# Nanobody mutants against a bacterial HPr family phosphocarrier protein

The target is a bacterial HPr family phosphocarrier protein.

Target sequence: MEFRASFVINNKLGLHARPAAKLAKLACAYKAQVFLVRAGQMADAKSVLDILTLACPPGTNLEVVAKGPDAEEAIEAILKLVKEKFGEE

Starting nanobody (VHH), numbered sequentially along the chain: QWQLVESGGGLVQAGGSLRLSCTASGFTFRNAILGWYRQTAGNEREWVALIDPDGRILYADSVKGRFTISRDNAKNTVYLQMNSLKPEDTAVYYCTALGRVGPDDWAEYWGQGTPVTVSS

Structure prediction before any mutation:
């Protein structure tokens, strides 16, 4: 029960502290393990600190990987948050 | 009003050491994620070291074993001890504080930067 999806960071300021916190909160609502991967570097999507280590400016390509009973739902929710630019411009 | 002031940068020979300090005024570090980033000319800022309120520490691979981050909440100060410095460590170093302003909201603060030059 592993699902993967790719996306591009498209908000003006990239994956800085505020979007990282929103993403972590969203991921924490799911039982699945959720990871972000940038160029082979893996970060726990439930950890604000780990997400920040990815240092993702606008235009960064990321992969999200989810493993668990609600993994597909977690992926869909994360893709929606990214599409909405984390509630930013 | 939050202010972050870095100090301790300068010119040092390869193999040498520097200790950077960053002090907050108008706010306490108690529940902040604190860190150091650096920027070389023409590049994006990169993270160097991060420390959370619970004391969990992460280092960039390029500095592991040479740099040590620490915090002194009583003095509202975060430190970066830089040992075994290399010319590739030359950069402007920025401290940052990432504090909670609501249940799931974070405020992001940055210092103005302190330059470090490591000569060969």
């Amino acid at each position: 029960m592993e699902f993967r999806a790719s996306f591009v960071i498209n908000n003006k300021l990239g994956l800085h502290a505020r979007p990282a916190a929103k993403l972590a909160k969203l991921a924490c609502a799911y039982k699945a393990q959720v990871f972000l991967v940038r160029a082979g570097q893996m970060a726990d999507a439930k950890s604000v600190l780990d997400i920040l280590t990815l240092a993702c400016p606008p235009g960064t390509n990321l992969e999200v990987v989810a493993k668990g009973p609600d993994a597909e739902e977690a992926i869909e929710a994360i893709l929606k948050l990214v599409k909405e630019k984390f509630g930013e411009e | 009003q939050w202010q972050l002031v870095e100090s301790g940068g300068g010119l040092v020979q390869a193999g040498g050491s520097l200790r950077l300090s960053c002090t907050a005024s108008g706010f306490t570090f108690r529940n902040a994620i604190l860190g150091w980033y650096r920027q070389t000319a023409g590049n994006e800022r990169e993270w160097v070291a991060l420390i959370d309120p619970d004391g969990r520490i992460l280092y960039a691979d390029s500095v592991k074993g040479r740099f040590t981050i620490s915090r002194d909440n009583a003095k509202n100060t975060v430190y970066l001890q830089m040992n075994s410095l290399k010319p590739e460590d030359t950069a402007v170093y920025y401290c940052t504080a990432l504090g909670r302003v609501g249940p799931d909201d974070w405020a992001e603060y940055w210092g103005q930067g302190t330059p470090v030059t490591v000569s060969s």

All structures and outcomes described here are computed predictions that have not been verified by measurement.

## Arg56Ile

Binder Arg56, in CDR2, hydrogen-bonds to target Ser47, rests against Leu49 and forms a salt bridge with Asp50. Judged against the starting design, which is the initial reference, Arg56Ile confers diminished predicted binding. The mutant has no reliable binding geometry. Isoleucine can supply neither the charge nor the hydrogen bond, which probably explains the loss.

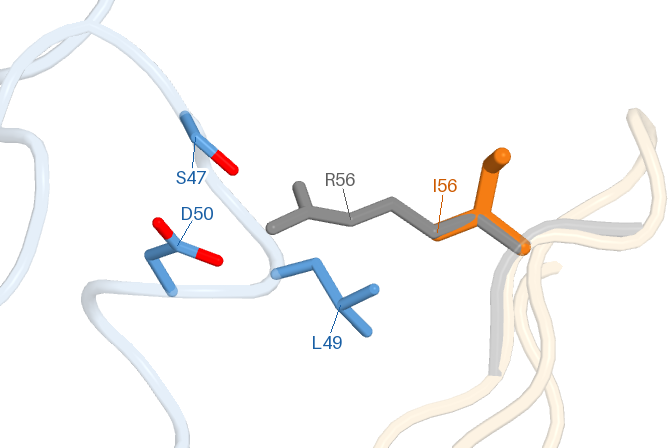
Arg56Ile, with the old side chain in gray, the new one in orange and target Ser47, Leu49 and Asp50 in blue. Here and below, any dashes link polar atoms that lie close in one sampled model; the description keeps to bonds found in a majority of the models.

## Ile33Met

Binder Ile33, in CDR1, lies against Val48 and Leu49 on a target helix. Predicted affinity goes down with Ile33Met. The new contacts are uncertain, but a longer, more flexible side chain may fit this hydrophobic patch less well.

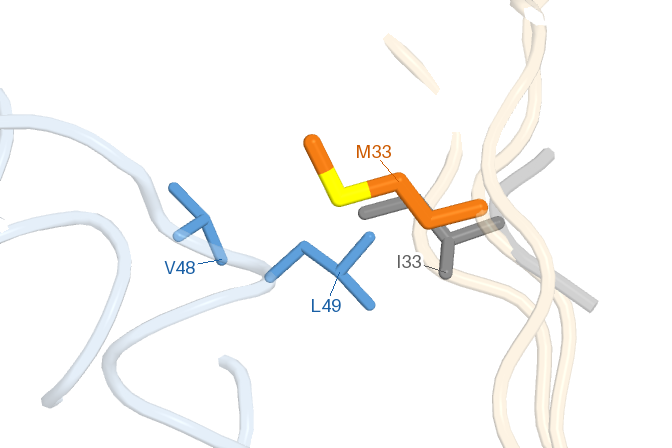
Ile33Met beside target Val48 and Leu49.

## Ile33Val

Ile33Val shortens the binder side chain that meets target Val48 and Leu49. Should the binder carry this mutation, its affinity is expected to fall. No dependable complex emerges. Valine keeps the branching of isoleucine with one carbon fewer, and may not reach far enough.

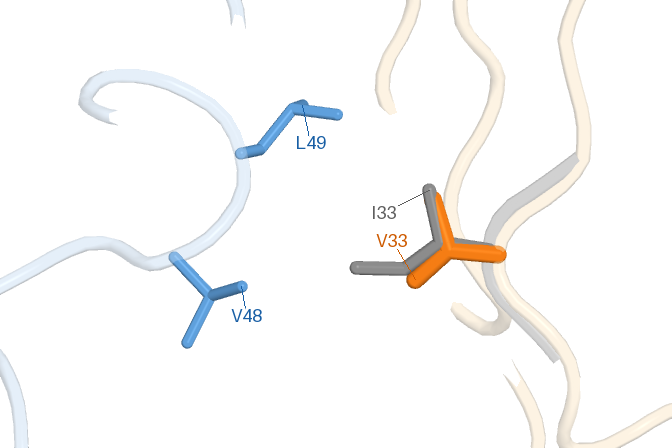
Ile33Val beside target Val48 and Leu49.

## Leu98Pro

Binder Leu98, in CDR3, contacts Ala17 on another target helix. The Leu98Pro mutant shows reduced binding in the model, and its placement is unresolved. Proline shortens the side chain and restricts the backbone, so it could both weaken this contact and distort the loop.

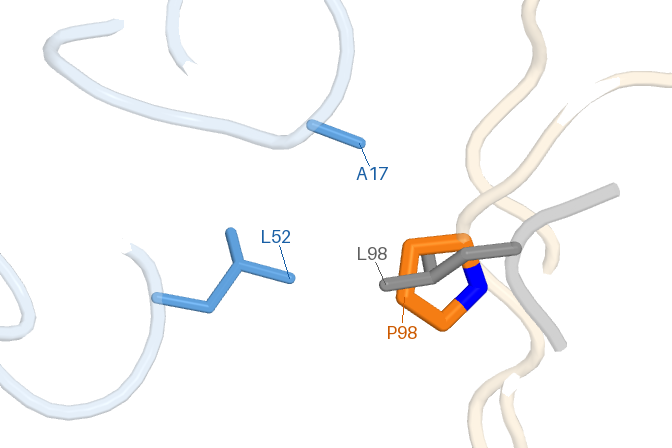
Leu98Pro with target Ala17 and Leu52.

## Asp52Ile

Binder Asp52, in CDR2, sits against target Leu49. In the prediction, Asp52Ile looks like a step backward. Isoleucine might seem the better partner for a leucine, and without a settled complex the contacts do not explain the result.

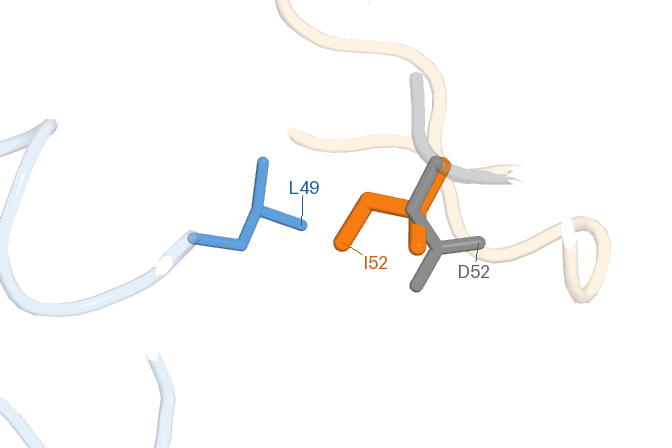
Asp52Ile next to target Leu49.

## Glu108Leu

Binder Glu108, in CDR3, hydrogen-bonds to target His16 and lies against both His16 and Ala17. Modeling suggests that Glu108Leu loosens binding relative to the reference. The mutant cannot be placed with confidence. Loss of the hydrogen bond is a likely cause, since the leucine side chain is nonpolar.

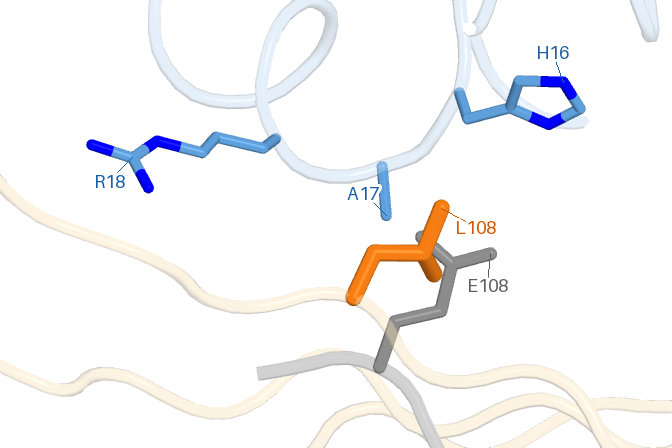
Glu108Leu with target His16, Ala17 and Arg18.

## Ile33Leu

Ile33Leu moves the branch point of the binder side chain facing target Val48 and Leu49 without changing its size. Judged against the reference, still the starting design, it confers greatly improved predicted binding and is carried forward.

Leu33 keeps both contacts and also reaches target Leu52. Elsewhere, binder Leu98 gains contact with target Arg18, and binder Trp106 with target Lys22 and Lys25, while framework Trp47 loses its hydrogen bond to the backbone of target Thr53. Isoleucine, methionine and valine are all hydrophobic too, so the advantage probably lies in the shape of leucine, which may also let CDR3 settle closer.

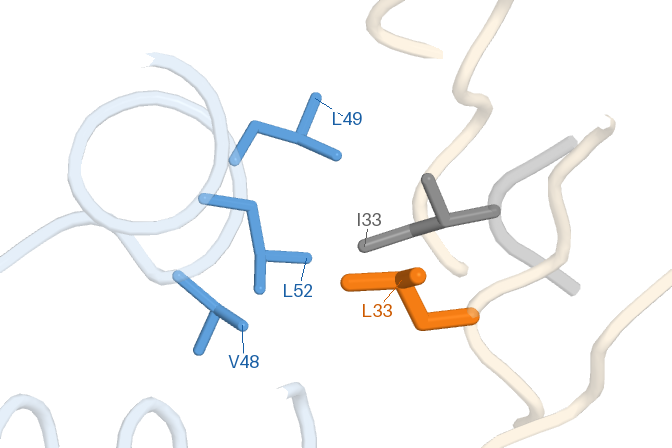
Ile33Leu beside target Val48, Leu49 and Leu52.

## Asp104Ser

Binder Asp104, in CDR3, forms a salt bridge with target Lys25. With Asp104Ser, predicted affinity drops sharply from that of the new reference. The bound arrangement is uncertain. Serine is small and polar but neutral, which points to the missing charge as the cause.

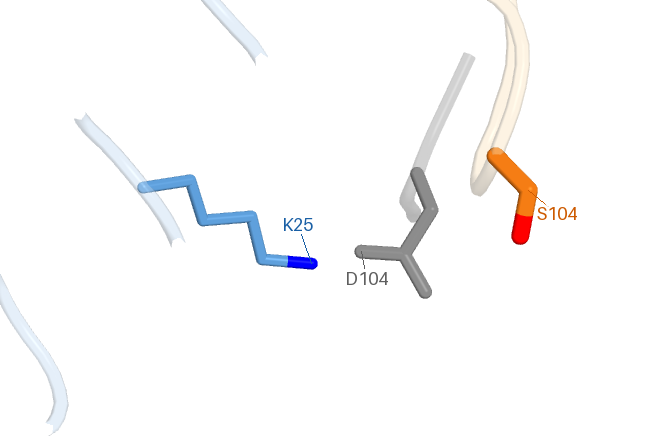
Asp104Ser near target Lys25.

## Asp104Leu

Asp104Leu replaces the binder's partner for target Lys25 with a nonpolar residue of similar shape. Should the binder carry it, affinity is expected to fall steeply. No trustworthy contacts can be assigned, but shape alone apparently cannot substitute for the carboxylate.

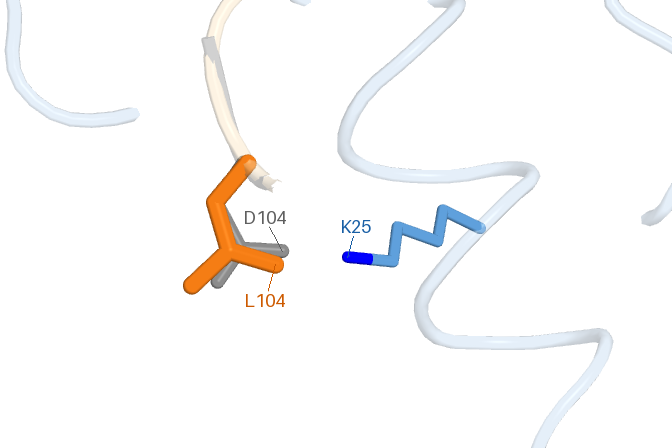
Asp104Leu near target Lys25.

## Asp104Tyr

Asp104Tyr puts an aromatic ring where the binder pairs with target Lys25. This mutant shows greatly reduced predicted binding and no well-defined complex. Serine, leucine and tyrosine differ widely in size and polarity, so their shared lack of negative charge is the simplest explanation.

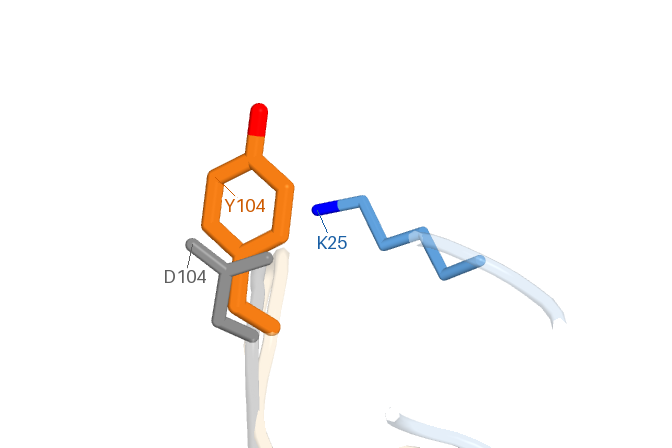
Asp104Tyr near target Lys25.

## Arg56Met

Arg56Met replaces the binder arginine that contacts target Ser47, Leu49 and Asp50. In the prediction, it looks like a large step backward, and its position on the target is unclear. Methionine retains much of the length of arginine but, like isoleucine, lacks the charged, hydrogen-bonding tip that seems to matter here.

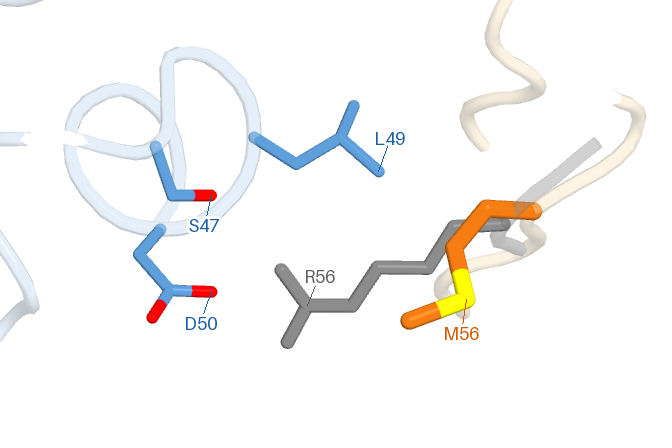
Arg56Met with target Ser47, Leu49 and Asp50.

## Arg100Tyr

Binder Arg100, in CDR3, lies close to target Lys25, which is also positively charged. Modeling suggests that Arg100Tyr loosens binding substantially, and yields no reliable complex. Removing a repulsion would ordinarily help, so the contacts do not account for this outcome.

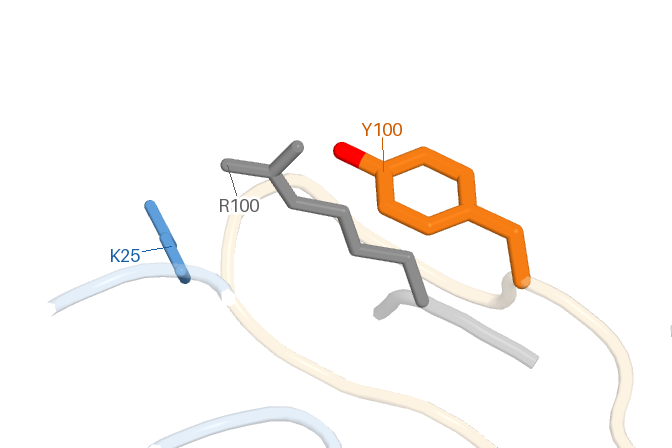
Arg100Tyr near target Lys25.

## Ile51Thr

Binder Ile51, in CDR2, only grazes target Leu49. Judged against the reference, Ile51Thr confers improved predicted binding and is retained alongside Ile33Leu. Thr51 makes the same marginal contact, which leaves the gain unexplained. An indirect effect on the neighboring binder residues Leu50 and Asp52 is possible.

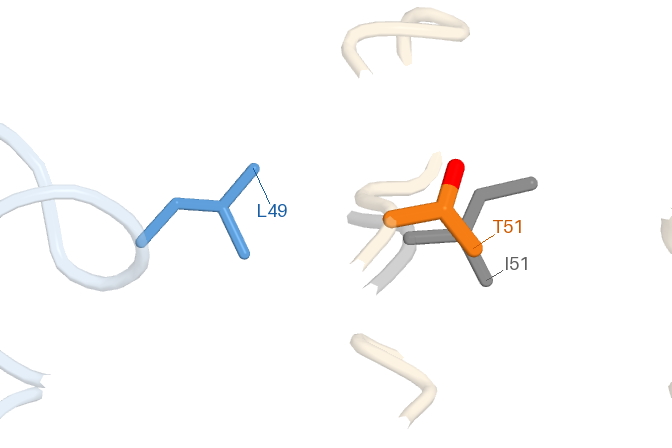
Ile51Thr near target Leu49.

## Leu58Tyr

Binder Leu58, in CDR2, rests against target Leu49. Predicted affinity goes far down with Leu58Tyr, relative to the reference with its two mutations. The new contacts cannot be established, but the bulky, rigid ring may crowd the target helix.

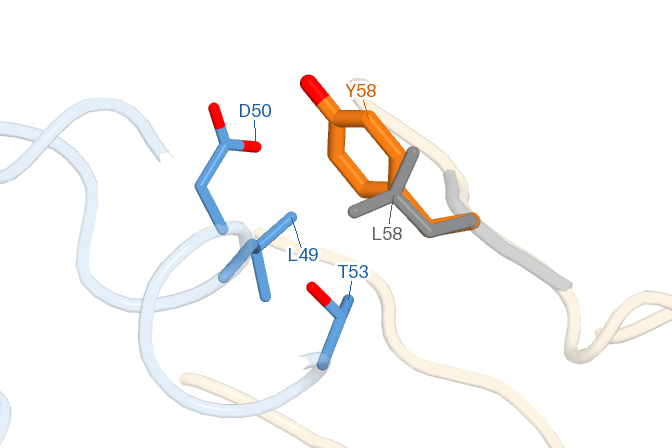
Leu58Tyr with target Leu49, Asp50 and Thr53.

## Asp105Gly

Binder Asp105, in CDR3, forms a salt bridge with target Arg18. Should the binder carry Asp105Gly, its affinity is predicted to fall markedly. Gly105 makes no consistent contact with the target. Binder Leu33 also loses target Leu52, and binder Leu98 loses target Arg18. Removing the charge, perhaps together with added loop flexibility, appears to disturb packing beyond the mutated site.

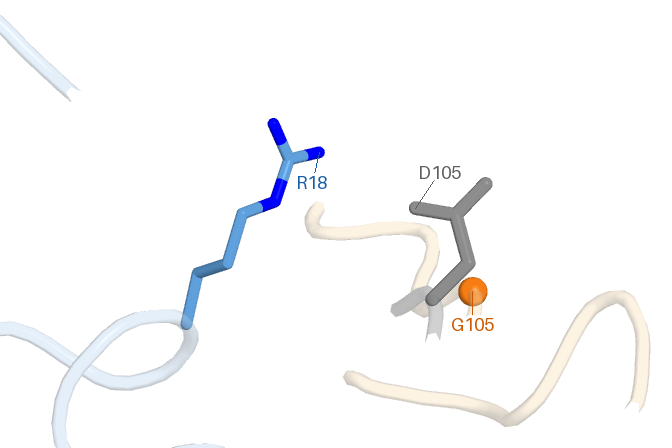
Asp105Gly near target Arg18.

## Asp105Leu

Asp105Leu exchanges the binder's partner for target Arg18 for a hydrophobic residue. The mutant shows strongly reduced binding in the model, with no dependable geometry. Leucine does not add flexibility as glycine does, so loss of the carboxylate is the more likely common cause.

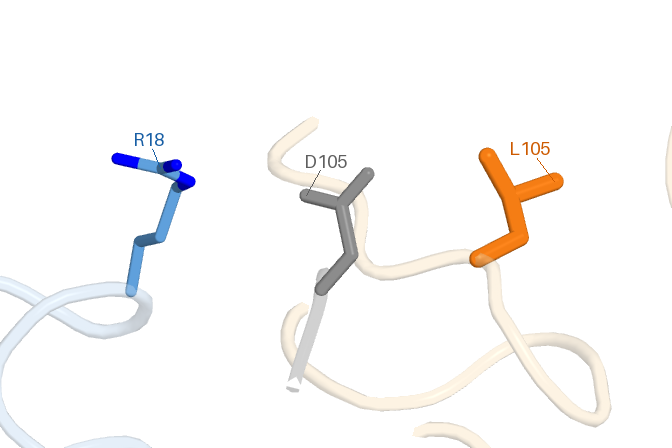
Asp105Leu near target Arg18.

## Leu58Ala

Leu58Ala trims a binder side chain that rests on target Leu49 to a methyl group. In the prediction, this mutant looks like an improvement, and it becomes the reference. Ala58 makes only light contact with target Leu49 and Thr53. Alanine ranks above leucine and tyrosine far below it, suggesting that less bulk here lets the surrounding interface fit better.

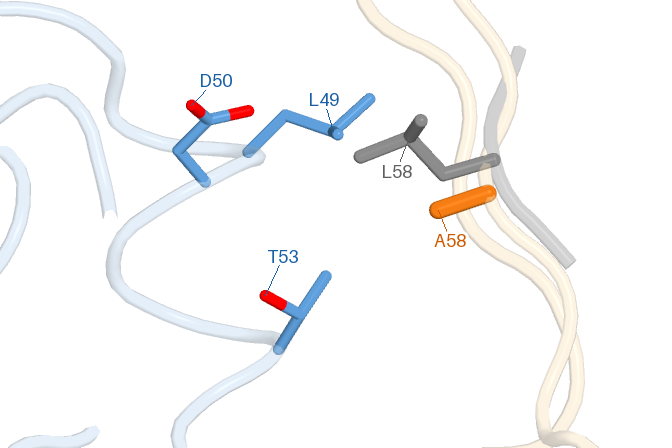
Leu58Ala with target Leu49, Asp50 and Thr53.

## Ile33Leu, Ile51Thr and Leu58Ala together

The best design in the series carries these three mutations. Its predicted binding is far better than that of the starting design, and its interface is modeled with confidence.

Final sequence: QWQLVESGGGLVQAGGSLRLSCTASGFTFRNALLGWYRQTAGNEREWVALTDPDGRIAYADSVKGRFTISRDNAKNTVYLQMNSLKPEDTAVYYCTALGRVGPDDWAEYWGQGTPVTVSS

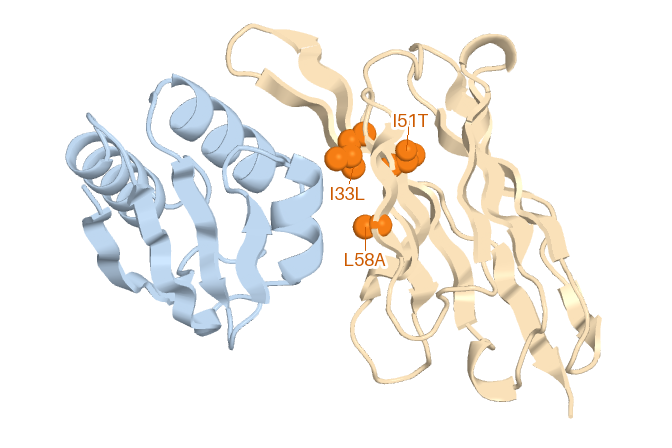
The whole final complex, with the target in pale blue, the binder in pale orange and the side chains from Ile33Leu, Ile51Thr and Leu58Ala as orange spheres.

## What the target wants from a binder

The predictions favor closely fitted hydrophobic side chains over target Val48, Leu49 and Leu52. Binder Leu33 touches all three and is preferred to isoleucine, valine or methionine. Binder Leu50 covers target Leu49 and Leu52, while binder Trp47 lies against target Thr53 and, in the final complex, again hydrogen-bonds to its backbone. At the margin of this patch, smaller binder residues are favored: threonine at 51 and alanine at 58.

Along target His16 to Lys25, the predictions favor a CDR3 that combines packing with acidic side chains. Binder Leu98 meets target Ala17, and binder Trp106 spans target Ala21, Lys22 and Lys25. Backbone hydrogen bonds link binder Pro103 to target Lys25 and binder Trp106 to target Arg18. Binder Asp104 pairs with target Lys25, and binder Glu108 hydrogen-bonds to target His16 and the Arg18 backbone.

The predictions also favor keeping binder Arg56 and Asp105, although their earlier salt bridges are not among the final contacts, and Asp52 and Arg100, whose value the contacts leave unexplained. They disfavor proline at 98, a bulky ring at 58, and every neutral replacement tried at the charged binder positions 52, 56, 100, 104, 105 and 108.